Biochemist: A leucine in a target loop lies against several binder side chains at once. The target is a SUKH-4 family immunity protein from an unclassified Streptomyces, possibly just one domain: MDLSDLVESFGLDGFTIYPRIGEHSTLPAEAAGFLSRVGLPNDDVFLSQTDPEDEGATCSHHVGAWADRTEKDVPTECRGWLLLGYFPYAVAALDPSDGKVYSFSDDGEGNPVAIHRDVESLVRSLLILKKFMREREDDVDLSPDRMKAEVEAVEPLAFLDEDSPWSHMHFEMSDGIF

The starting design is a 70-residue minibinder: MDFREFLLRVFKKFLPENADLFAELVMKRVDEEGIDSIEDLAEFLLEYLKKNTKYSVSYIEEEIEEVLKE

Computed backbone of the complex, before any changes:
Amino acid sequence: MDLSDLVESFGLDGFTIYPRIGEHSTLPAEAAGFLSRVGLPNDDVFLSQTDPEDEGATCSHHVGAWADRTEKDVPTECRGWLLLGYFPYAVAALDPSDGKVYSFSDDGEGNPVAIHRDVESLVRSLLILKKFMREREDDVDLSPDRMKAEVEAVEPLAFLDEDSPWSHMHFEMSDGIF
Amino acid sequence: MDFREFLLRVFKKFLPENADLFAELVMKRVDEEGIDSIEDLAEFLLEYLKKNTKYSVSYIEEEIEEVLKE
């Protein structure tokens, strides 16, 4: 997957790139490389960069800061996970020990749910969603089941848990809310 | 230094794998953003890199200033 694929769908302003010489040398090499070469989408569904003046370090670094600010009781081992960004009702974080992406629901009890095997899987899935949402602008009856099937083909974990942000988005699209 | 050369030099520091792509995309925006000098282009790039990368502001400022001196 190349950054040009993201620019085509998200535009010049729709992504966030990490430094190649980041302080997180403990990240798996593949995740660190992907974040610096491709980055993460940044749009109205997945916010990977917030206004630095308003959000500061507490929102863009680690799960622990998010948990303290939102008064969530997350497992101690999760506090150092890299916070990747925000879905509408959840945050996504990278566990450096296994390279997987986990979600923490805004209204949950602070327990992580595995949603992607790696960062590239997350980004490929967000690209599928972006293309689907654009097609839906021109075809309001387009079924979200197609988006679900395409994401599941890339990532079997995405919809396994009903608390996954993918499961929530699919439900809201099916119900006419999203 | 012309805008394209300046853009390429800056983007090679921050986004080396995609510097040509970004230089081309920003050149298309030059008229839309009201950019008519290298100084204005440097201000645009500072704001863009702050919003679209995880590089520190001081590092972005230093590297852009370094290119301006060339």
């Amino acid at each position: 997957m190349d950054l040009s694929d993201l620019v085509e769908s998200f535009g010049l302003d729709g992504f966030t790139i990490y430094p190649r010489i980041g302080e997180h040398s403990t990240l798996p090499a593949e995740a660190a490389g992907f974040l610096s070469r491709v980055g993460l989408p940044n749009d109205d569904v997945f916010l990977s960069q917030t206004d630095p003046e308003d959000e500061g370090a507490t929102c863009s670094h680690h799960v622990g800061a998010w948990a303290d600010r939102t008064e969530k009781d997350v497992p101690t081992e999760c506090r150092g996970w890299l916070l990747l960004g925000y879905f509408p009702y959840a945050v996504a974080a990278l566990d450096p020990s296994d390279g997987k992406v986990y979600s923490f629901s805004d209204d949950g009890e602070g327990n992580p749910v595995a949603i992607h095997r790696d960062v590239e899987s997350l980004v490929r899935s967000l690209l599928i969603l972006k293309k689907f949402m654009r097609e839906r602008e021109d075809d309001v009856d387009l079924s979200p089941d197609r988006m679900k099937a395409e994401v599941e083909a890339v990532e079997p974990l995405a919809f396994l848990d009903e608390d996954s942000p993918w499961s929530h988005m699919h439900f809201e699209m099916s119900d006419g809310i999203f | 230094m012309d805008f394209r050369e300046f853009l390429l030099r800056v983007f090679k520091k921050f986004l080396p794998e995609n510097a040509d792509l970004f230089a081309e995309l920003v050149m298309k925006r030059v008229d839309e953003e009201g950019i008519d000098s290298i100084e204005d282009l440097a201000e645009f790039l500072l704001e863009y890199l702050k919003k679209n990368t995880k590089y520190s502001v001081s590092y972005i400022e230093e590297e852009i200033e370094e290119v301006l001196k060339e």

Structural biologist: That leucine is target L12, met by binder F22, L25, R29 and Y48. Nearby, binder N52 and K54 form backbone hydrogen bonds with target I17. Every structure and binding effect here is computed, and none is a measurement. The best design so far serves as our baseline.

Biochemist: What does the binder swap R29V do?

Structural biologist: Predicted binding is about the same. On helix 2, arginine packs against target L12 and forms a salt bridge with target D13, while valine only grazes L12. That bridge seems dispensable here, though the baseline keeps R29.

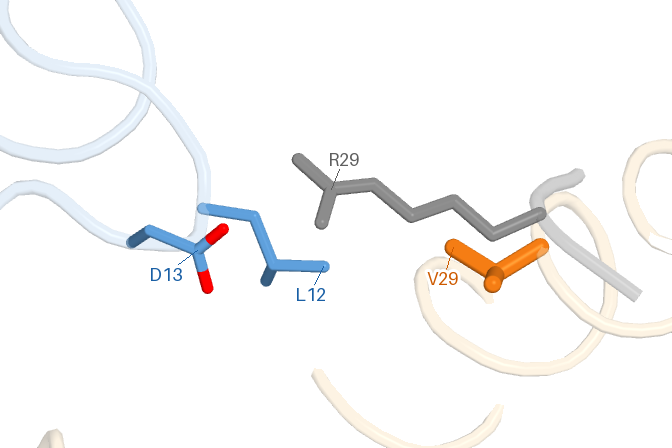
R29V beside target L12 and D13, with the old side chain gray, the new one orange and target residues blue. The close-ups each come from a single predicted structure, whose polar contacts are dashed; the description keeps to bonds found in a majority of the models.

Biochemist: And N52A/T53W?

Structural biologist: Predicted affinity is far lower. At the end of helix 3, alanine keeps the backbone bond to target I17 but loses asparagine's hydrogen bonds to the target backbone at D13 and F15. The neighboring tryptophan reaches target P19, but threonine's backbone bond to target Q49 disappears and the binder shifts. Either swap could be responsible.

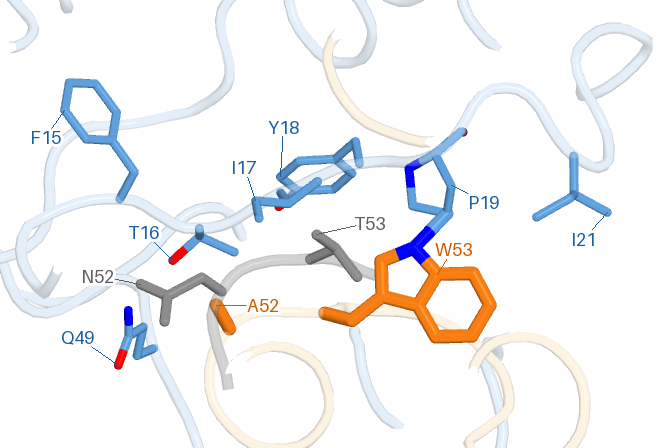
N52A/T53W near target F15, I17, P19 and Q49.

Biochemist: How does V26N fare?

Structural biologist: It is predicted to bind better and becomes the baseline. Both side chains at this helix 2 position merely brush target L12, so the local contacts don't explain it. The benefit may be indirect: binder F22 now packs against target V7, and binder K51 forms a salt bridge with target D13.

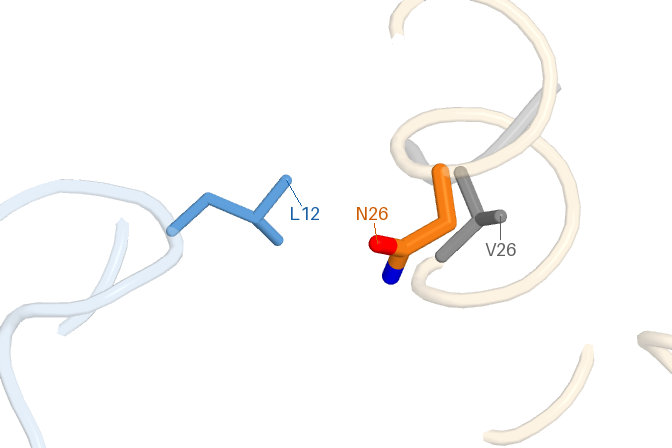
V26N beside target L12.

Biochemist: What about A42M?

Structural biologist: The predicted effect is neutral. Neither residue at this helix 3 position makes lasting contact with the target, so A42 stays.

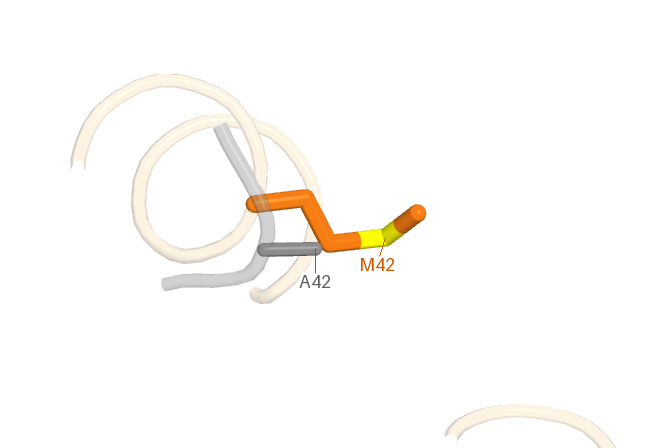
A42M, with no target residue close enough to draw.

Biochemist: What happens with T53S?

Structural biologist: Predicted binding is weaker. The loop threonine lightly touches target T16, I17 and Q49, whereas serine packs against I17 and bonds to Q49 through its backbone. That looks favorable, but binder K51 loses its salt bridge and binder N52 leaves target F15. Threonine's branching may help shape this stretch.

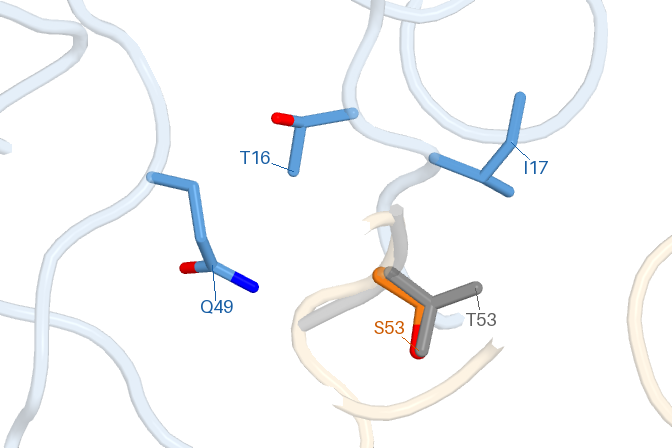
T53S near target T16, I17 and Q49.

Biochemist: And the Y48W mutant?

Structural biologist: It is predicted to bind worse. Tyrosine on helix 3 packs against target L12 and hydrogen-bonds to its backbone. Tryptophan keeps the packing, adds target F15 and bonds to target D13 instead. Binder F22 loses target V7 and binder K51 loses D13, suggesting that the larger ring disturbs its neighbors.

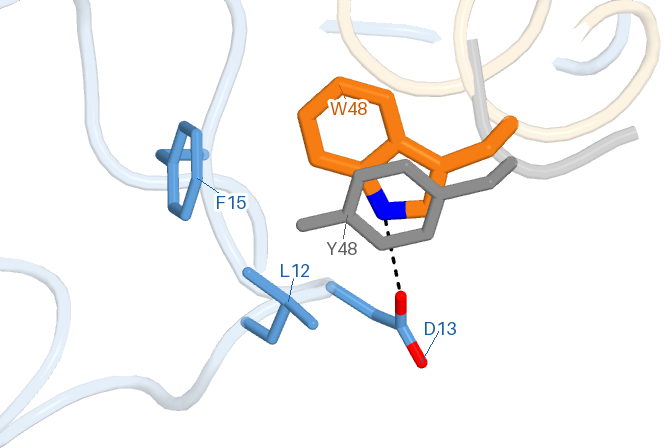
Y48W near target L12, D13 and F15.

Biochemist: How about E17L/T53S?

Structural biologist: The predicted effect is strongly negative. The loop glutamate lies against target R37, and leucine removes a charge that could suit that arginine. T53S is already unfavorable alone, so E17L may add to the cost. The mutant has no reliably placed complex from which to read new contacts.

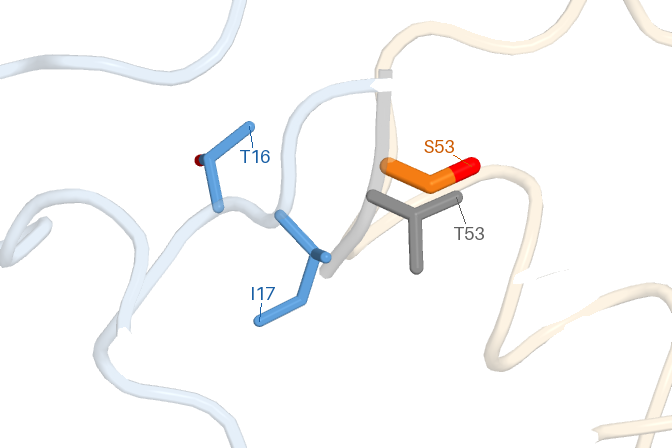
The T53S swap of E17L/T53S, with target T16 and I17.

Biochemist: What does N52M give?

Structural biologist: Predicted affinity is lower. Methionine retains the backbone bond to target I17 and packs against target F15 and I17, but gives up asparagine's contact with target D13. A compact polar side chain probably suits this stretch of exposed backbone.

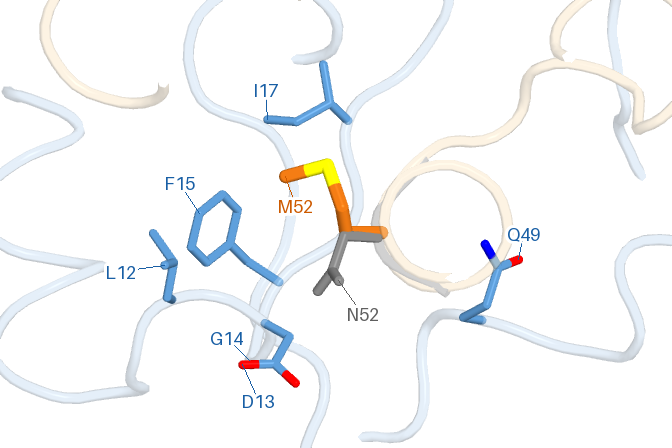
N52M near target D13, F15 and I17.

Biochemist: And L15D?

Structural biologist: Predicted binding is much weaker. This loop leucine packs against target I17, whereas aspartate only skims it and target L3, R20, S36 and R37. Binder F22 also loses target V7 and L12. A charge seems poorly suited to this hydrophobic spot, even with arginines nearby.

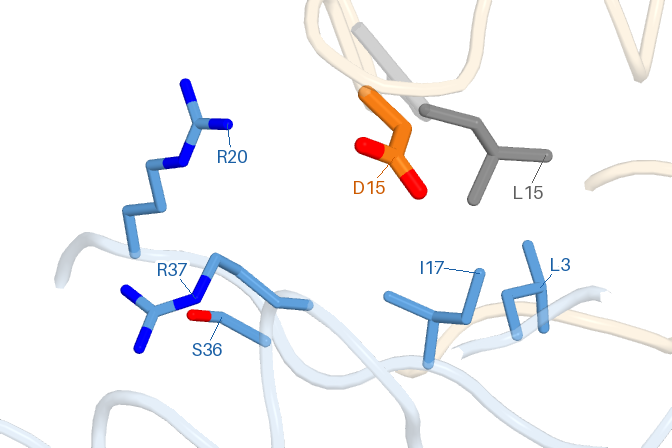
L15D among target L3, I17, R20, S36 and R37.

Biochemist: What comes of F14W?

Structural biologist: The mutant is predicted to bind far worse. Phenylalanine on helix 1 has no persistent target contact. Tryptophan reaches target P19, but binder K54 loses that same proline, and binder F22 and N52 lose packing too. The added bulk may displace useful contacts.

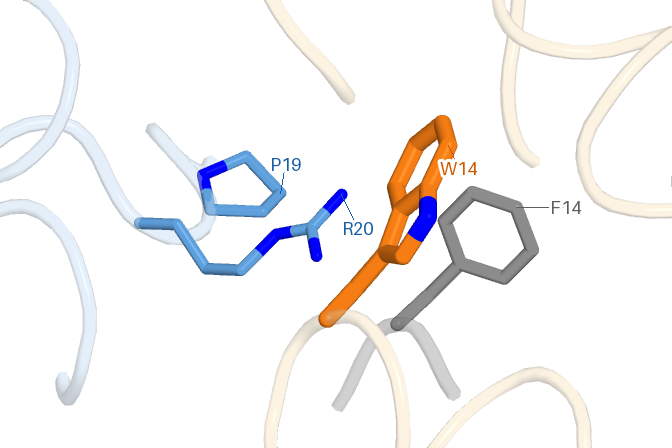
F14W beside target P19 and R20.

Biochemist: And V57P/Y59E?

Structural biologist: Predicted affinity is essentially unchanged, so the baseline stands. On helix 4, valine grazes target P52 and tyrosine packs against target A57. Neither replacement keeps a regular contact, suggesting that this edge contributes little.

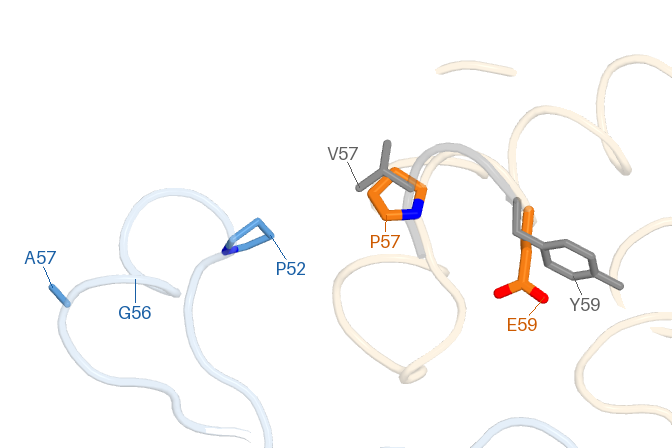
V57P/Y59E near target P52, G56 and A57.

Biochemist: What about L15F/E17D?

Structural biologist: Predicted binding is stronger, and both swaps join N26 in the baseline. Leucine packs only against target I17, while phenylalanine spans target L3, F15 and I17. Aspartate gives up glutamate's contact with target R37 and sits near the like-charged target D2, to which binder N18 now hydrogen-bonds. The broader hydrophobic contact is a plausible cause, but the swaps arrive together.

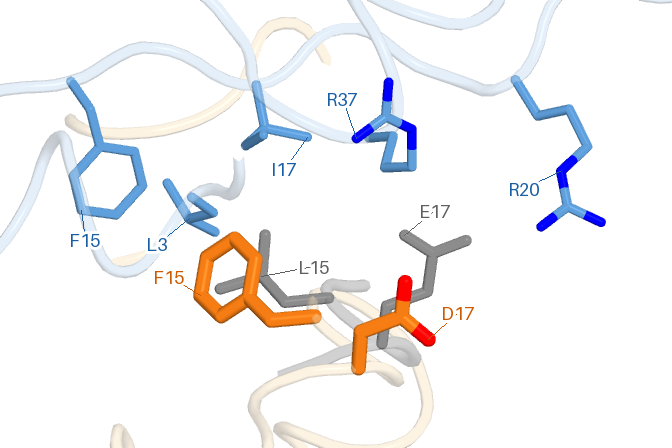
L15F/E17D near target L3, F15, I17, R20 and R37.

Biochemist: How does F22L/Y48W do?

Structural biologist: The predicted effect is negative. On helix 2, phenylalanine covers target L3, V7, L12 and F15, while the smaller leucine retains only L3. Tryptophan keeps tyrosine's contacts and adds target D13 and F15, yet binder F15 loses target L3 and F15. Reduced hydrophobic coverage may matter, though Y48W is also unfavorable alone on the earlier baseline.

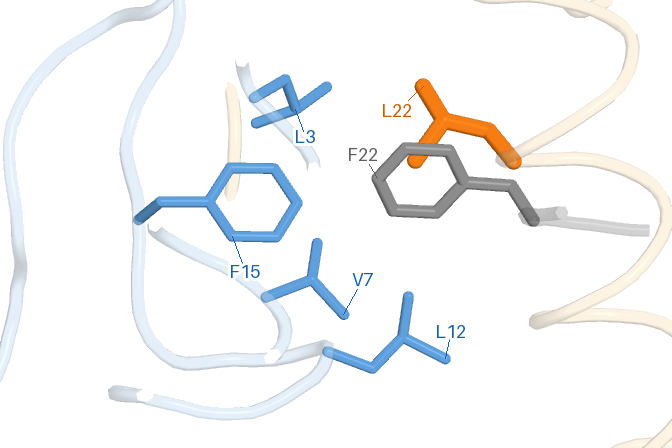
The F22L swap of F22L/Y48W, with target L3, V7, L12 and F15.

Biochemist: And L21H/E47Q?

Structural biologist: Predicted affinity is lower. Leucine on helix 2 packs against target S4, which the more polar histidine hardly reaches, and binder N18 loses its bond to target D2. Position 47 on helix 3 makes no sustained contact with either side chain. That points toward L21H, without isolating it.

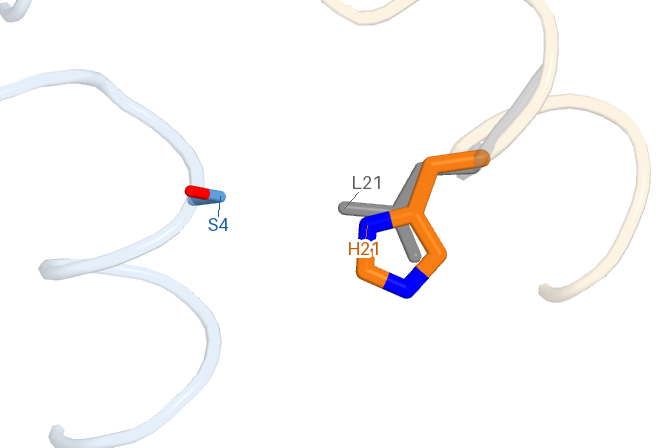
The L21H swap of L21H/E47Q, beside target S4.

Biochemist: What happens with N18T/L25T?

Structural biologist: It is predicted to bind much worse. In the loop, threonine loses asparagine's hydrogen bond to target D2 and only brushes target L3 and S4. At position 25, threonine still packs against target L12, but offers less hydrophobic surface and is less suited to a helix than leucine. Binder K50 and T53 also lose backbone bonds to target Q49. I can't divide the cost between the swaps.

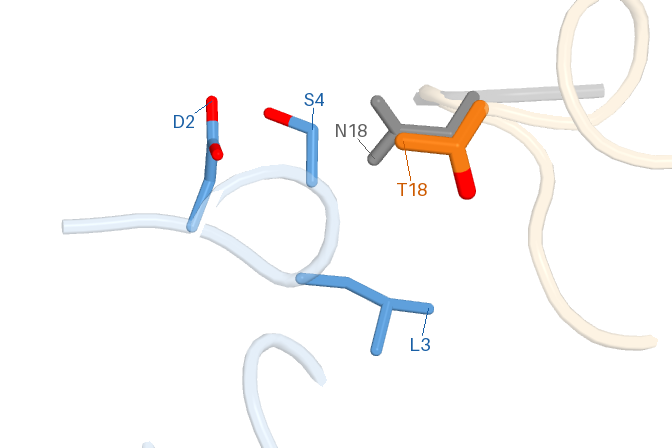
The N18T swap of N18T/L25T, near target D2, L3 and S4.

Biochemist: And F15A in the binder?

Structural biologist: Predicted binding is weaker. Alanine loses all of the ring's packing against target L3, F15 and I17, and a new salt bridge from binder D17 to target R20 doesn't compensate. This single swap supports a role for a large hydrophobic side chain here.

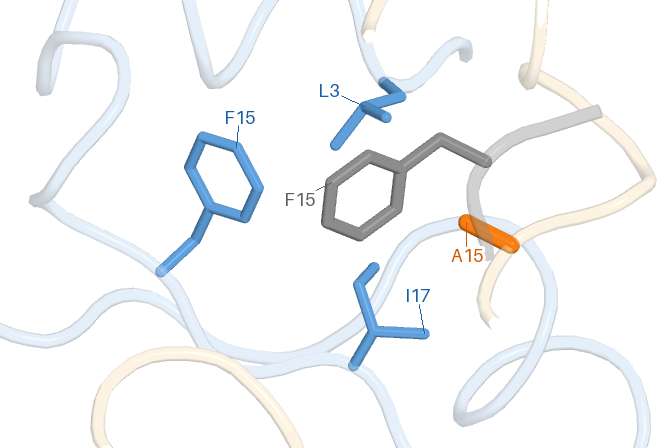
Binder F15A near target L3, F15 and I17.

Biochemist: What does K54N do?

Structural biologist: Predicted affinity is far lower. The loop lysine lies along target T16, Y18 and P19, hydrogen-bonding to target Q49 and the backbone of target S48. Asparagine keeps target Y18 and the I17 backbone bond, but otherwise turns to target H24, T50 and C59. Lysine's long chain and terminal amine apparently fit in a way those new contacts can't replace.

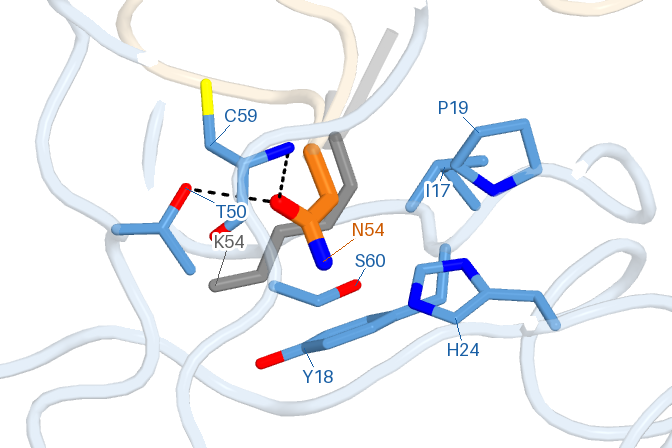
K54N near target I17, Y18, P19, H24, T50 and C59.

Biochemist: And N26V/Y48W?

Structural biologist: The predicted effect is negative. Valine packs against target L12 more than asparagine does, and tryptophan adds target D13 and F15 to tyrosine's contacts. However, binder F15 loses target L3 and F15. Both changes run against earlier single-swap results, and extra local contact again brings no predicted gain.

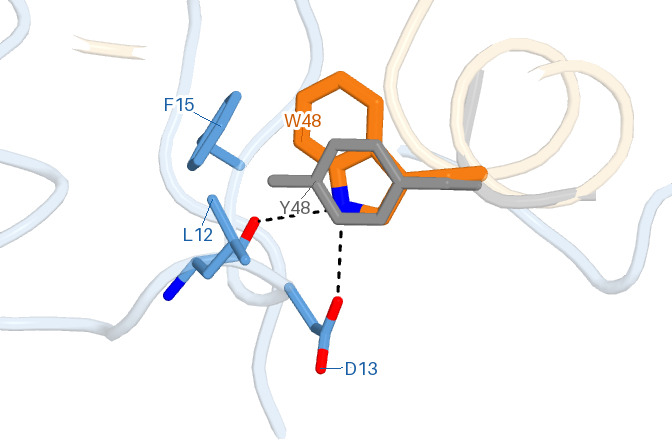
The Y48W swap of N26V/Y48W, with target L12, D13 and F15.

Biochemist: Which design comes out best overall?

Structural biologist: The one carrying L15F/E17D/V26N. It is predicted to bind far better than the start, with a confidently modelled interface: MDFREFLLRVFKKFFPDNADLFAELNMKRVDEEGIDSIEDLAEFLLEYLKKNTKYSVSYIEEEIEEVLKE

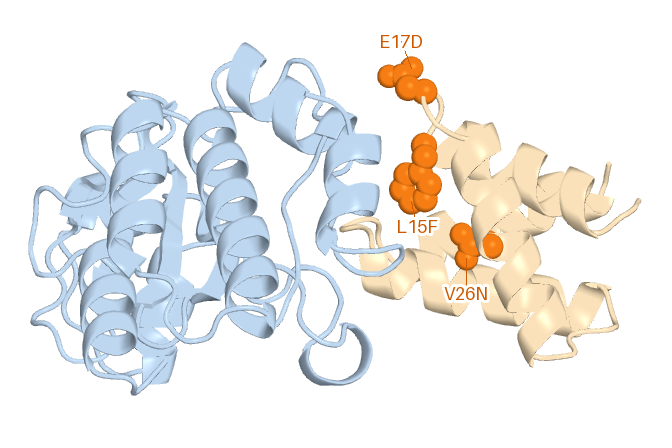
The final complex, with the target pale blue, the binder pale orange and side chains differing from the start as orange spheres.

Biochemist: So what does this target want from a binder?

Structural biologist: The predictions favor broad hydrophobic coverage of target L3, V7, L12, F15 and I17, supplied by phenylalanines at binder positions 15 and 22 and by tyrosine at 48, which also bonds to the L12 backbone. Binder L21, L25 and N18 are worth keeping, although the evidence comes from paired swaps.

Along the target loop around I17, they favor backbone pairing, with a compact polar asparagine at binder position 52, threonine at 53 and a long lysine at 54 reaching target S48 and Q49. Asparagine is preferred over valine at binder position 26, perhaps indirectly, while positions 29, 42, 57 and 59 tolerate the swaps tried.

They disfavor aspartate or alanine at binder position 15, tryptophan at 14 or 48, and shortening K54. Above all, avoid adding a contact at the expense of those its neighbors already make.